Interviewer: The target is a ribosomal protein from Ecdysozoa: MKVCVLGDQQHCDEANTCGIPCMNADDLKKLNKNKKLIKKLAKGYDAFLASEALIKQIPRILGPGLNKAGKFPSVVSHSESLAAKVEEIRSTIKFQMKKVSAYRIIRH

The starting nanobody, numbered sequentially along its chain, is: DVQLQESGGGLVQAGGSLRLSCAASGSTLSDLWTGWWRQAPGKEREFVARINFVGSTWLADSVKGRFTISIDSAENTLALQMNRLKPEDTAVYYCFAYADRRYWGQGTQVTVSS

Modelled complex:
Amino acid sequence: MKVCVLGDQQHCDEANTCGIPCMNADDLKKLNKNKKLIKKLAKGYDAFLASEALIKQIPRILGPGLNKAGKFPSVVSHSESLAAKVEEIRSTIKFQMKKVSAYRIIRH
Amino acid sequence: DVQLQESGGGLVQAGGSLRLSCAASGSTLSDLWTGWWRQAPGKEREFVARINFVGSTWLADSVKGRFTISIDSAENTLALQMNRLKPEDTAVYYCFAYADRRYWGQGTQVTVSS
């Protein structure tokens, strides 16, 4: 599962140090003028995280591109570790699918 | 399927330069999030530099001002120009590309003697 961080400076610094794909506000502004690049971004990742500071800017910079792809960003705060949040998202999807199957078996 | 092959490593004196190259097949590097990691003996693998598909670069503080990352789109290669090398730059350097998943090269040894 590929996750990209749409981050403020602090989140992007953390992401770069951890080797997590990221784009800052300047990178996102480069996409704002190019529908092909926005489509490429949406196609290139399975999920997105966004800094609280950027979440309001994302619809203005990217328009409907991520929403049309069904890849609405999850918000991440500075009180959370990016690496832990990325792994939480990966594990939550796998756990939810396994939990649903195991839950049915156990209950019945 | 993406395949990555590093080259350009070797032995160099402190203060010297090396240029690492990473040839890619199975994907266009300029469309991807790509870069370099390194691992020194007895240490954790550390992120060195990356370039994203909009051409934005990032370099770790320890190499900023000395290393430059670039893509040659015509040859589909990723390069790391390493200047003013220090003994602490000694490591195995790994090319990576993030396509459908993260792909790694096999690594190239860089040794900087004092």
């Amino acid at each position: 599962m590929k996750v990209c961080v749409l981050g403020d400076q602090q989140h992007c610094d953390e992401a770069n140090t951890c080797g997590i794909p990221c784009m800052n506000a300047d990178d996102l502004k480069k996409l704002n003028k190019n529908k092909k690049l926005i489509k490429k971004l949406a196609k290139g990742y399975d999920a997105f995280l966004a800094s609280e500071a950027l979440i309001k800017q994302i619809p203005r910079i990217l328009g409907p591109g991520l929403n049309k792809a069904g890849k609405f960003p999850s918000v991440v705060s500075h009180s959370e570790s990016l690496a832990a949040k990325v792994e939480e998202i990966r594990s939550t999807i796998k756990f939810q699918m396994k939990k649903v199957s195991a839950y049915r078996i156990i209950r019945h | 399927d993406v395949q990555l092959q590093e080259s350009g490593g070797g032995l160099v004196q402190a203060g010297g330069s090396l240029r690492l190259s990473c040839a890619a097949s199975g994907s266009t590097l300029s469309d991807l999030w790509t870069g370099w990691w390194r691992q020194a003996p007895g240490k954790e693998r550390e992120f060195v530099a990356r370039i994203n598909f909009v051409g934005s670069t990032w370099l770790a503080d320890s190499v900023k001002g000395r290393f430059t990352i670039s893509i040659d789109s015509a040859e589909n290669t990723l390069a790391l120009q390493m200047n003013r090398l220090k003994p602490e730059d000694t490591a195995v350097y790994y090319c990576f590309a993030y396509a459908d998943r993260r792909y790694w090269g096999q690594g190239t040894q860089v040794t900087v003697s004092s």

Designer: All structures here are modeled, so every effect on binding is predicted rather than measured.

Interviewer: What does the nanobody's p.Arg50Gly/p.Phe53Gly do?

Designer: Predicted binding is about unchanged. In CDR2, Arg50 gives up its hydrogen bond to target Asn16, and Phe53 its packing against Met23, Leu31, Lys40 and Leu41. New hydrogen bonds from binder Trp33 and Asn52 may compensate. The start remains the baseline.

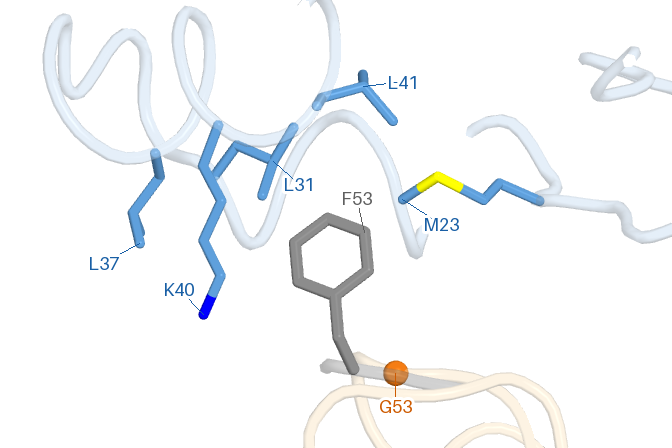
Position 53 in p.Phe53Gly beside Met23, Leu31 and Leu41, with the old side chain gray, the new orange and target residues blue. Here and below, any dashes link polar atoms that lie close in one sampled model; the text counts only contacts that most of the models share.

Interviewer: And p.Arg50Tyr/p.Trp58Glu?

Designer: It scores far below the baseline. Both original CDR2 residues touch target Asn16, and the variant has no reliable pose to show what replaces those contacts.

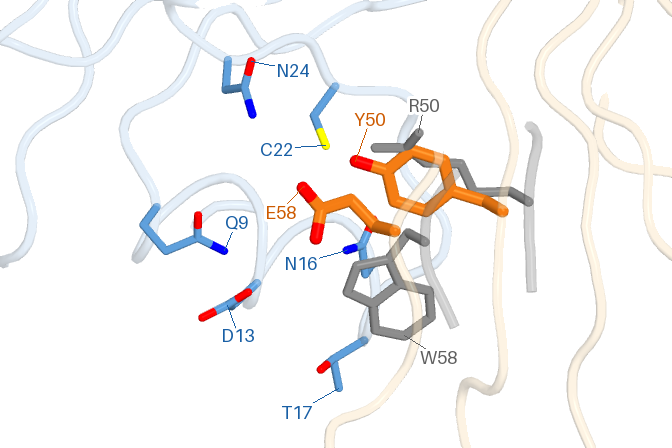
The p.Arg50Tyr/p.Trp58Glu sites with target Asp13, Asn16 and Cys22.

Interviewer: How about p.Arg50Lys/p.Asp100Asn?

Designer: Predicted binding is much weaker. Lysine keeps the charge of Arg50, and CDR3's Asp100 only grazes target Lys2, but the model cannot place this variant confidently, leaving the cause unclear.

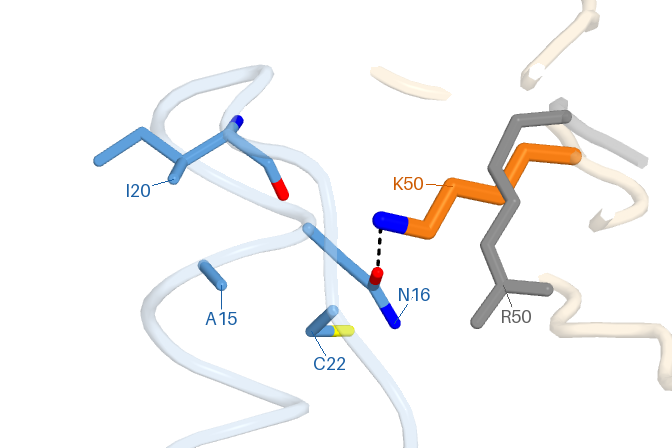
The p.Arg50Lys site with target Asn16 and Cys22.

Interviewer: What about p.Val54Trp alone?

Designer: That falls far below the baseline, with no dependable pose. CDR2's Val54 nestles against target Met23, Asp27, Lys30 and Leu31, where tryptophan is probably too bulky.

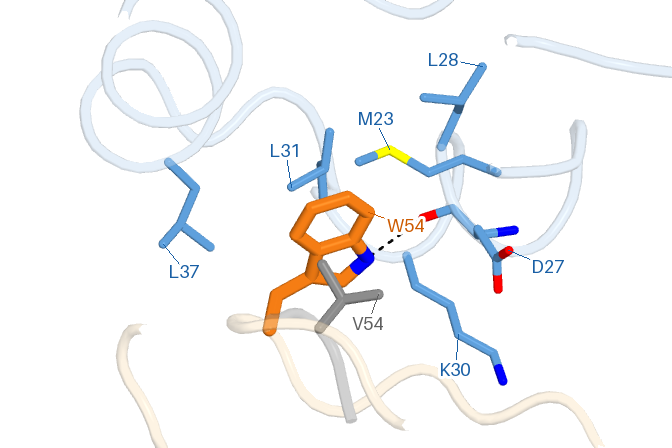
The p.Val54Trp site with target Met23, Asp27, Lys30 and Leu31.

Interviewer: And p.Trp58Arg?

Designer: It scores level with the baseline, which stays. Tryptophan rests on target Asn16, while arginine just brushes Asn16 and Asn24, suggesting the ring is dispensable here.

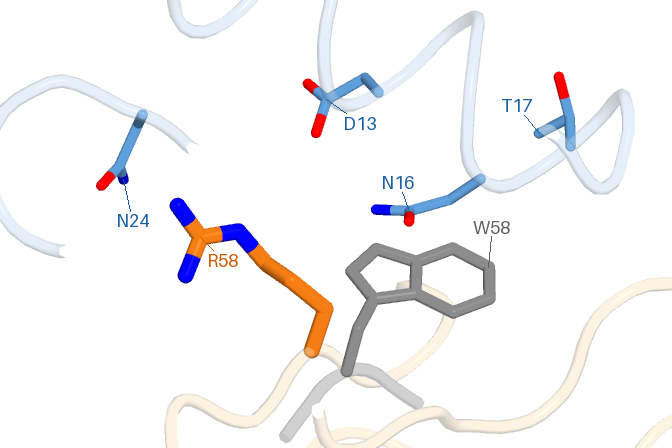
The p.Trp58Arg site with target Asn16 and Asn24.

Interviewer: What happens with p.Trp58Ser/p.Arg102Ser?

Designer: Predicted binding hardly moves, so neither is kept. Ser58 hydrogen-bonds to target Asn16, perhaps offsetting the lost bond between CDR3's Arg102 and the target's Gly19 backbone.

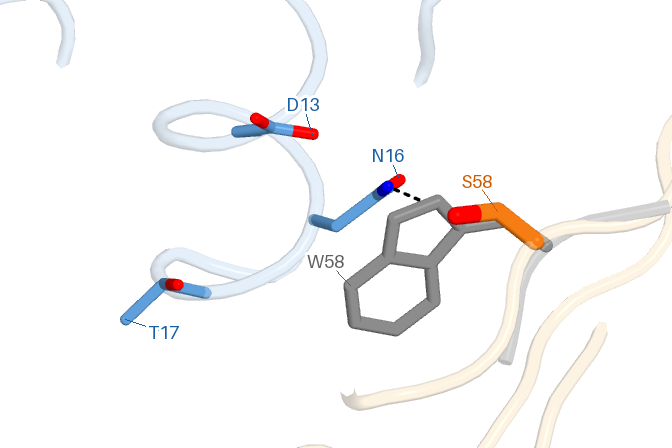
The p.Trp58Ser site with target Asp13, Asn16 and Thr17.

Interviewer: And p.Ser56Arg/p.Trp58Met?

Designer: This pair scores below the baseline. CDR2's small Ser56 hydrogen-bonds to target Asp27, and a long arginine may not fit there, but the pose is too uncertain to tell.

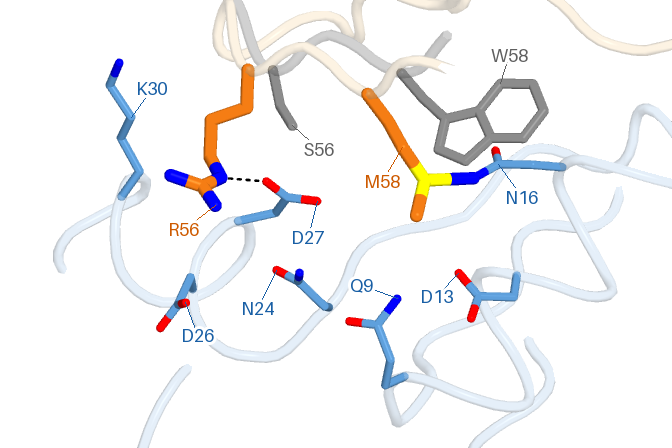
The p.Ser56Arg/p.Trp58Met sites with target Asn16, Asp27 and Lys30.

Interviewer: What comes of p.Trp33Tyr/p.Tyr98Leu?

Designer: Predicted binding is stronger, and this becomes the baseline. In CDR1, Trp33 covers target Gly19, Ile20 and Pro21, whereas tyrosine keeps only Pro21. In CDR3, Leu98 retains target Lys2 but leaves Pro21 and Tyr45. Smaller side chains may seat better, though the contacts alone don't explain the gain.

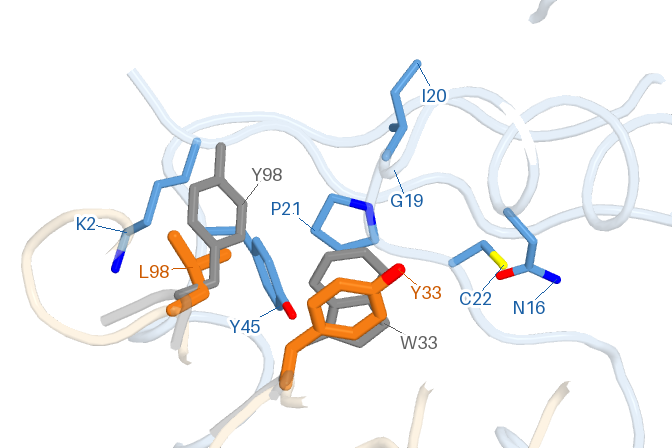
The p.Trp33Tyr/p.Tyr98Leu sites with target Lys2, Gly19, Pro21 and Tyr45.

Interviewer: From there, p.Trp58Tyr?

Designer: It scores about the same and is not carried forward. Tyrosine still lies against target Asn16 and adds packing and a hydrogen bond with Asp13, so extra contacts need not bring a gain.

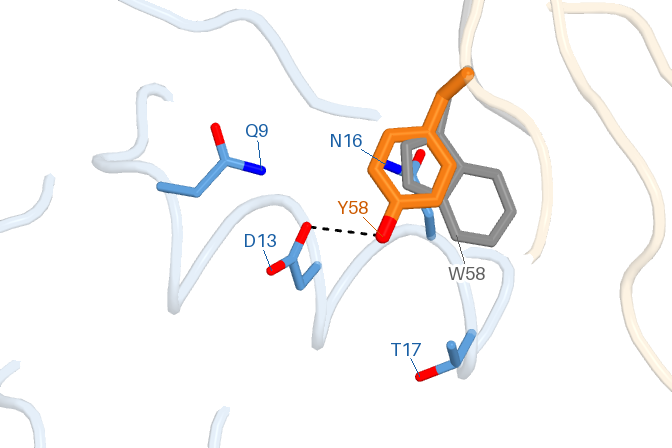
The p.Trp58Tyr site with target Asp13 and Asn16.

Interviewer: And p.Asp31Glu/p.Arg50Tyr?

Designer: Predicted binding is far weaker. Yet Glu31 in CDR1 preserves the salt bridge to target Lys40, and Tyr50 preserves the hydrogen bond to Asn16. The contacts leave this drop unexplained.

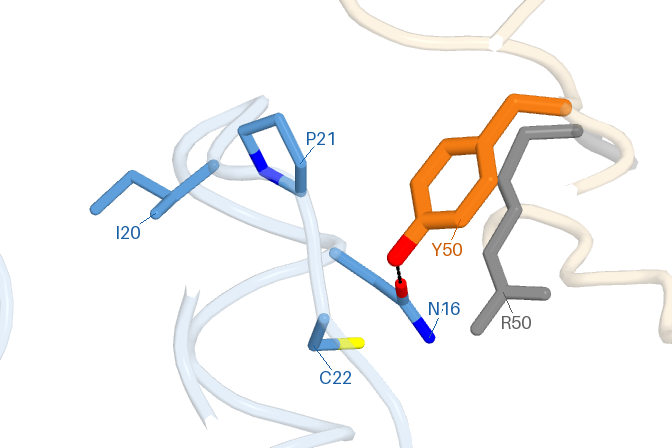
The p.Arg50Tyr site with target Asn16, Pro21 and Cys22.

Interviewer: How does p.Tyr33Leu/p.Val54Asn fare?

Designer: It lands far below the baseline, without a trustworthy pose. The ring on target Pro21 is gone, and a polar amide replaces the valine against Met23. Either could be costly.

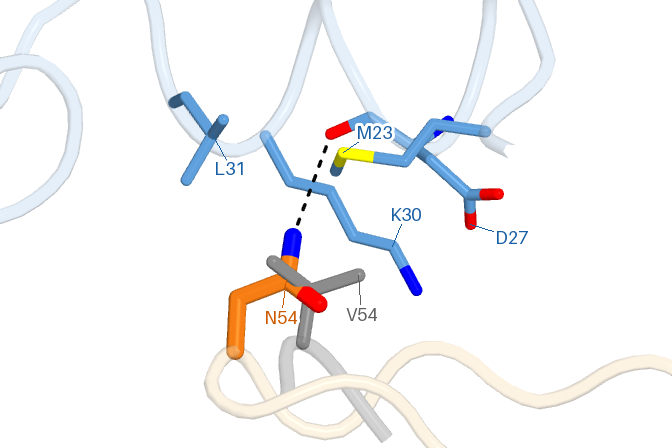
The p.Val54Asn site with target Met23, Asp27 and Lys30.

Interviewer: And p.Phe53Leu/p.Leu98Val?

Designer: Weaker binding is predicted. Leu53 keeps target Met23, Lys40 and Leu41 but misses Leu31, while Val98 still touches Lys2. Binder Arg102 also loses its bond to Gly19. Trimming both side chains may loosen the fit.

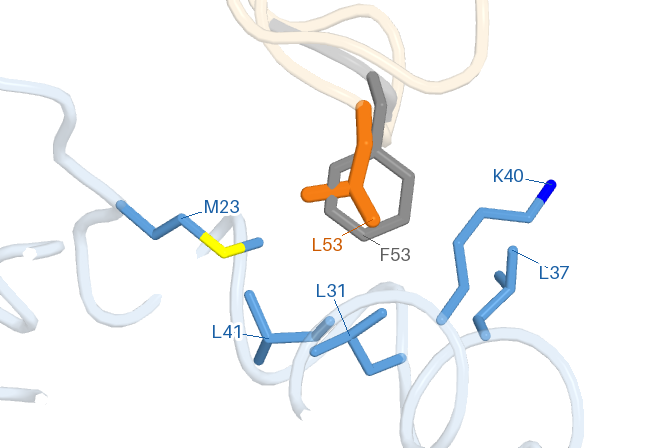
The p.Phe53Leu site with target Met23, Leu31, Lys40 and Leu41.

Interviewer: What about p.Val54Ile?

Designer: It scores above the baseline and takes its place. Isoleucine meets the same target residues, Met23, Asp27 and Lys30, and its extra carbon plausibly fills the space better. Elsewhere, binder Tyr33 gains a hydrogen bond to Asn16 and Leu98 reaches Pro21, though Phe53 slips off Leu31.

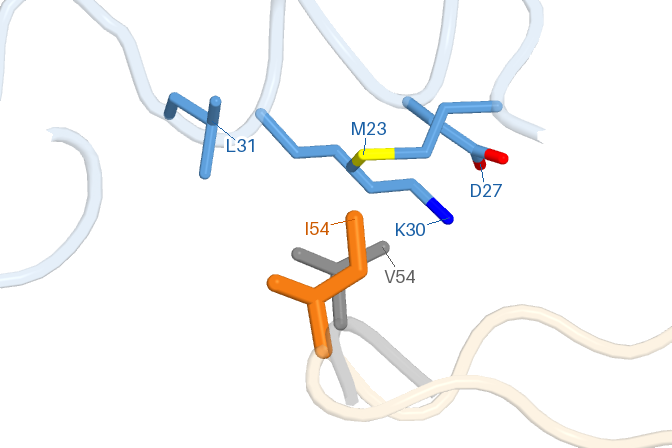
The p.Val54Ile site with target Met23, Asp27 and Lys30.

Interviewer: Next, p.Tyr33Phe/p.Trp58Lys?

Designer: Predicted binding weakens. Phe33 packs against target Gly19, Ile20 and Pro21 but cannot hydrogen-bond to Asn16. Lys58 forms a salt bridge with Asp13, giving up tryptophan's broad contact with the helix from Gln9 to Asn16.

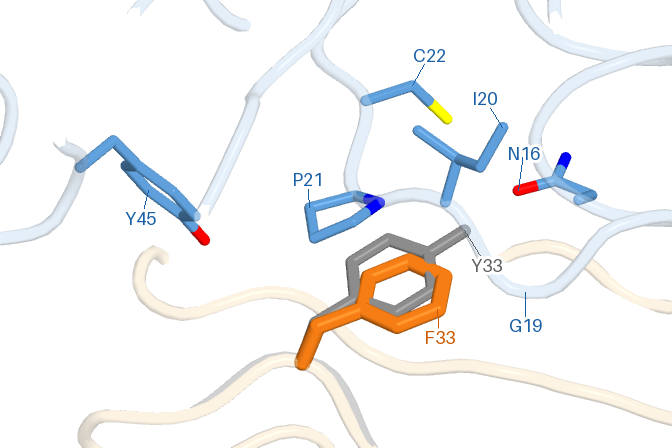
The p.Tyr33Phe site near target Asn16 and Pro21, with the old binder laid onto the new pose.

Interviewer: And p.Asp31Glu/p.Ser56Val?

Designer: The pair scores far below the baseline. Glu31 loses the salt bridge to target Lys40. Val56 touches Asp27 without serine's hydrogen bond, and binder Asn52 loses its own bond there, probably leaving that carboxylate short of partners.

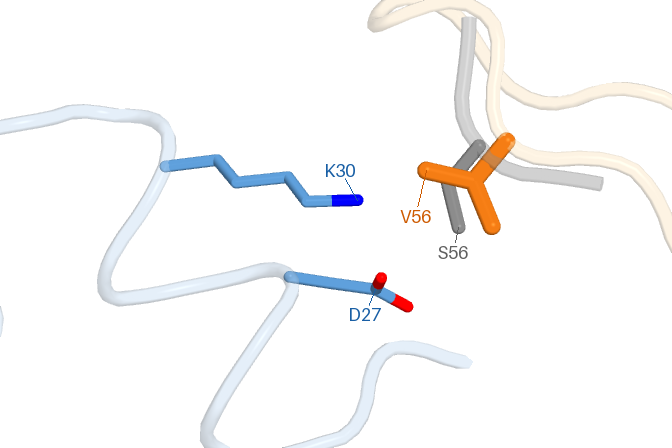
The p.Ser56Val site with target Asp27 and Lys30.

Interviewer: What does p.Arg50Val/p.Asn52Arg give?

Designer: Weaker predicted binding. Val50 loses arginine's hydrogen bonds to target Asn16 and the Cys22 backbone. In CDR2, Arg52 picks up Cys22 and turns asparagine's hydrogen bond with Asp27 into a salt bridge, which apparently isn't enough.

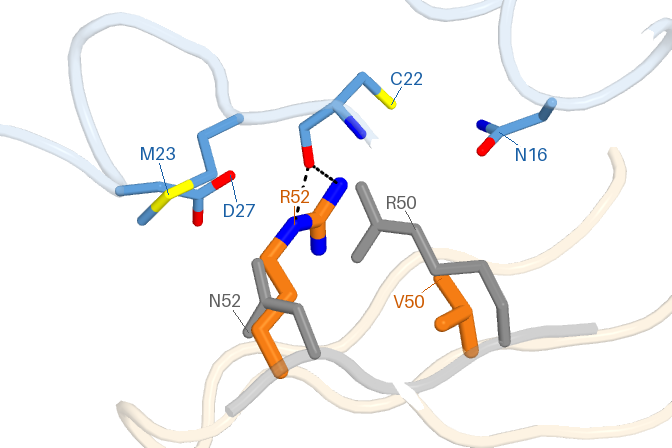
The p.Arg50Val/p.Asn52Arg sites with target Asn16, Cys22 and Asp27.

Interviewer: And p.Tyr33Phe by itself?

Designer: It scores below the baseline. The ring still sits on target Pro21 and adds Ile20, but the Asn16 hydrogen bond disappears, as does binder Arg50's bond to Cys22. Only the hydroxyl is removed, so it likely supports this polar network.

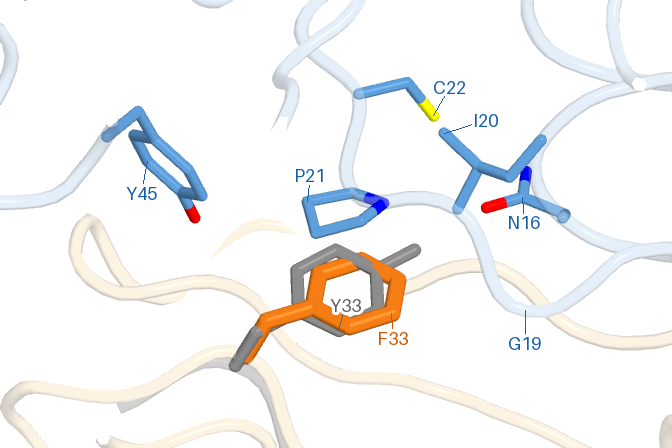
The p.Tyr33Phe site with target Asn16, Ile20, Pro21 and Cys22.

Interviewer: What about p.Phe53Tyr/p.Ala99Gln?

Designer: Predicted binding is stronger, and both are kept. Tyr53 still packs against target Met23, Lys40 and Leu41 and adds a hydrogen bond to the Leu37 backbone. CDR3's Gln99 keeps alanine's backbone bond to Lys2. Binder Tyr33 gains a bond to the Cys22 backbone as Arg50 loses Asn16. The new hydroxyl may help, but this step doesn't separate the replacements.

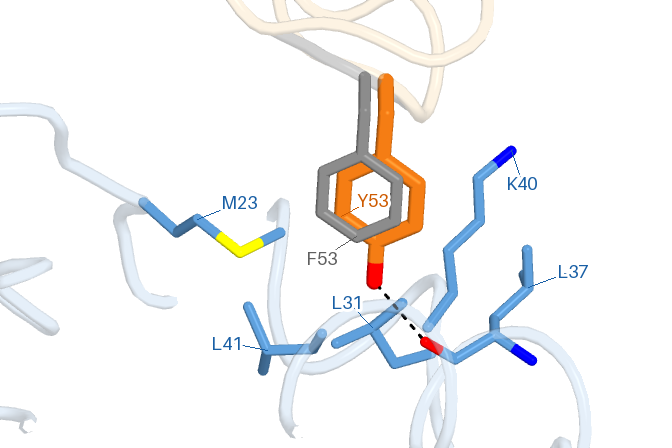
The p.Phe53Tyr site with target Met23, Leu37, Lys40 and Leu41.

Interviewer: Which design is best overall?

Designer: The one carrying p.Trp33Tyr/p.Phe53Tyr/p.Val54Ile/p.Tyr98Leu/p.Ala99Gln, which scores far above the start and has a confidently modeled interface: DVQLQESGGGLVQAGGSLRLSCAASGSTLSDLYTGWWRQAPGKEREFVARINYIGSTWLADSVKGRFTISIDSAENTLALQMNRLKPEDTAVYYCFALQDRRYWGQGTQVTVSS

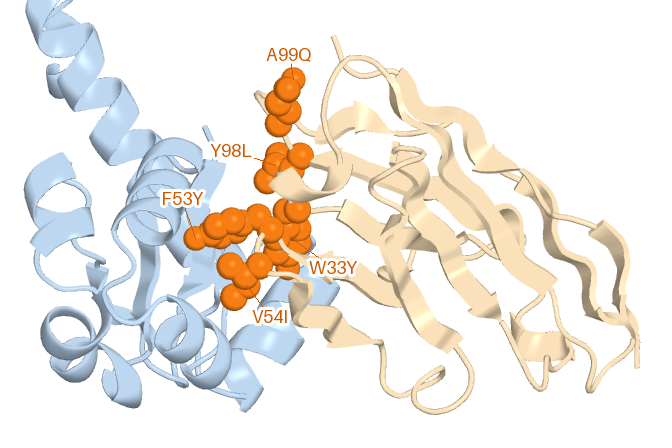
The final complex, target pale blue and binder pale orange, with side chains that differ from the start as orange spheres.

Interviewer: What does this target want from a binder?

Designer: The predictions favor tyrosine at binder position 33, with its ring on target Pro21 and its hydroxyl available to Asn16 and Cys22. Against target Met23, they favor a medium, branched hydrophobe, isoleucine, at 54. The best design pairs that with tyrosine at 53 and has Leu98 and Gln99 beside target Lys2, though none of those three is tested alone.

It also keeps binder Asp31 against target Lys40, the small polar Asn52 and Ser56 against Asp27, and Arg50 against the Cys22 backbone. Position 58 is more forgiving, accepting arginine or tyrosine without gain.

The predictions argue against tryptophan at 54 and phenylalanine at 33. Glutamate at 31, tyrosine at 50 and larger side chains at 56 also look risky, although that evidence comes only from paired replacements.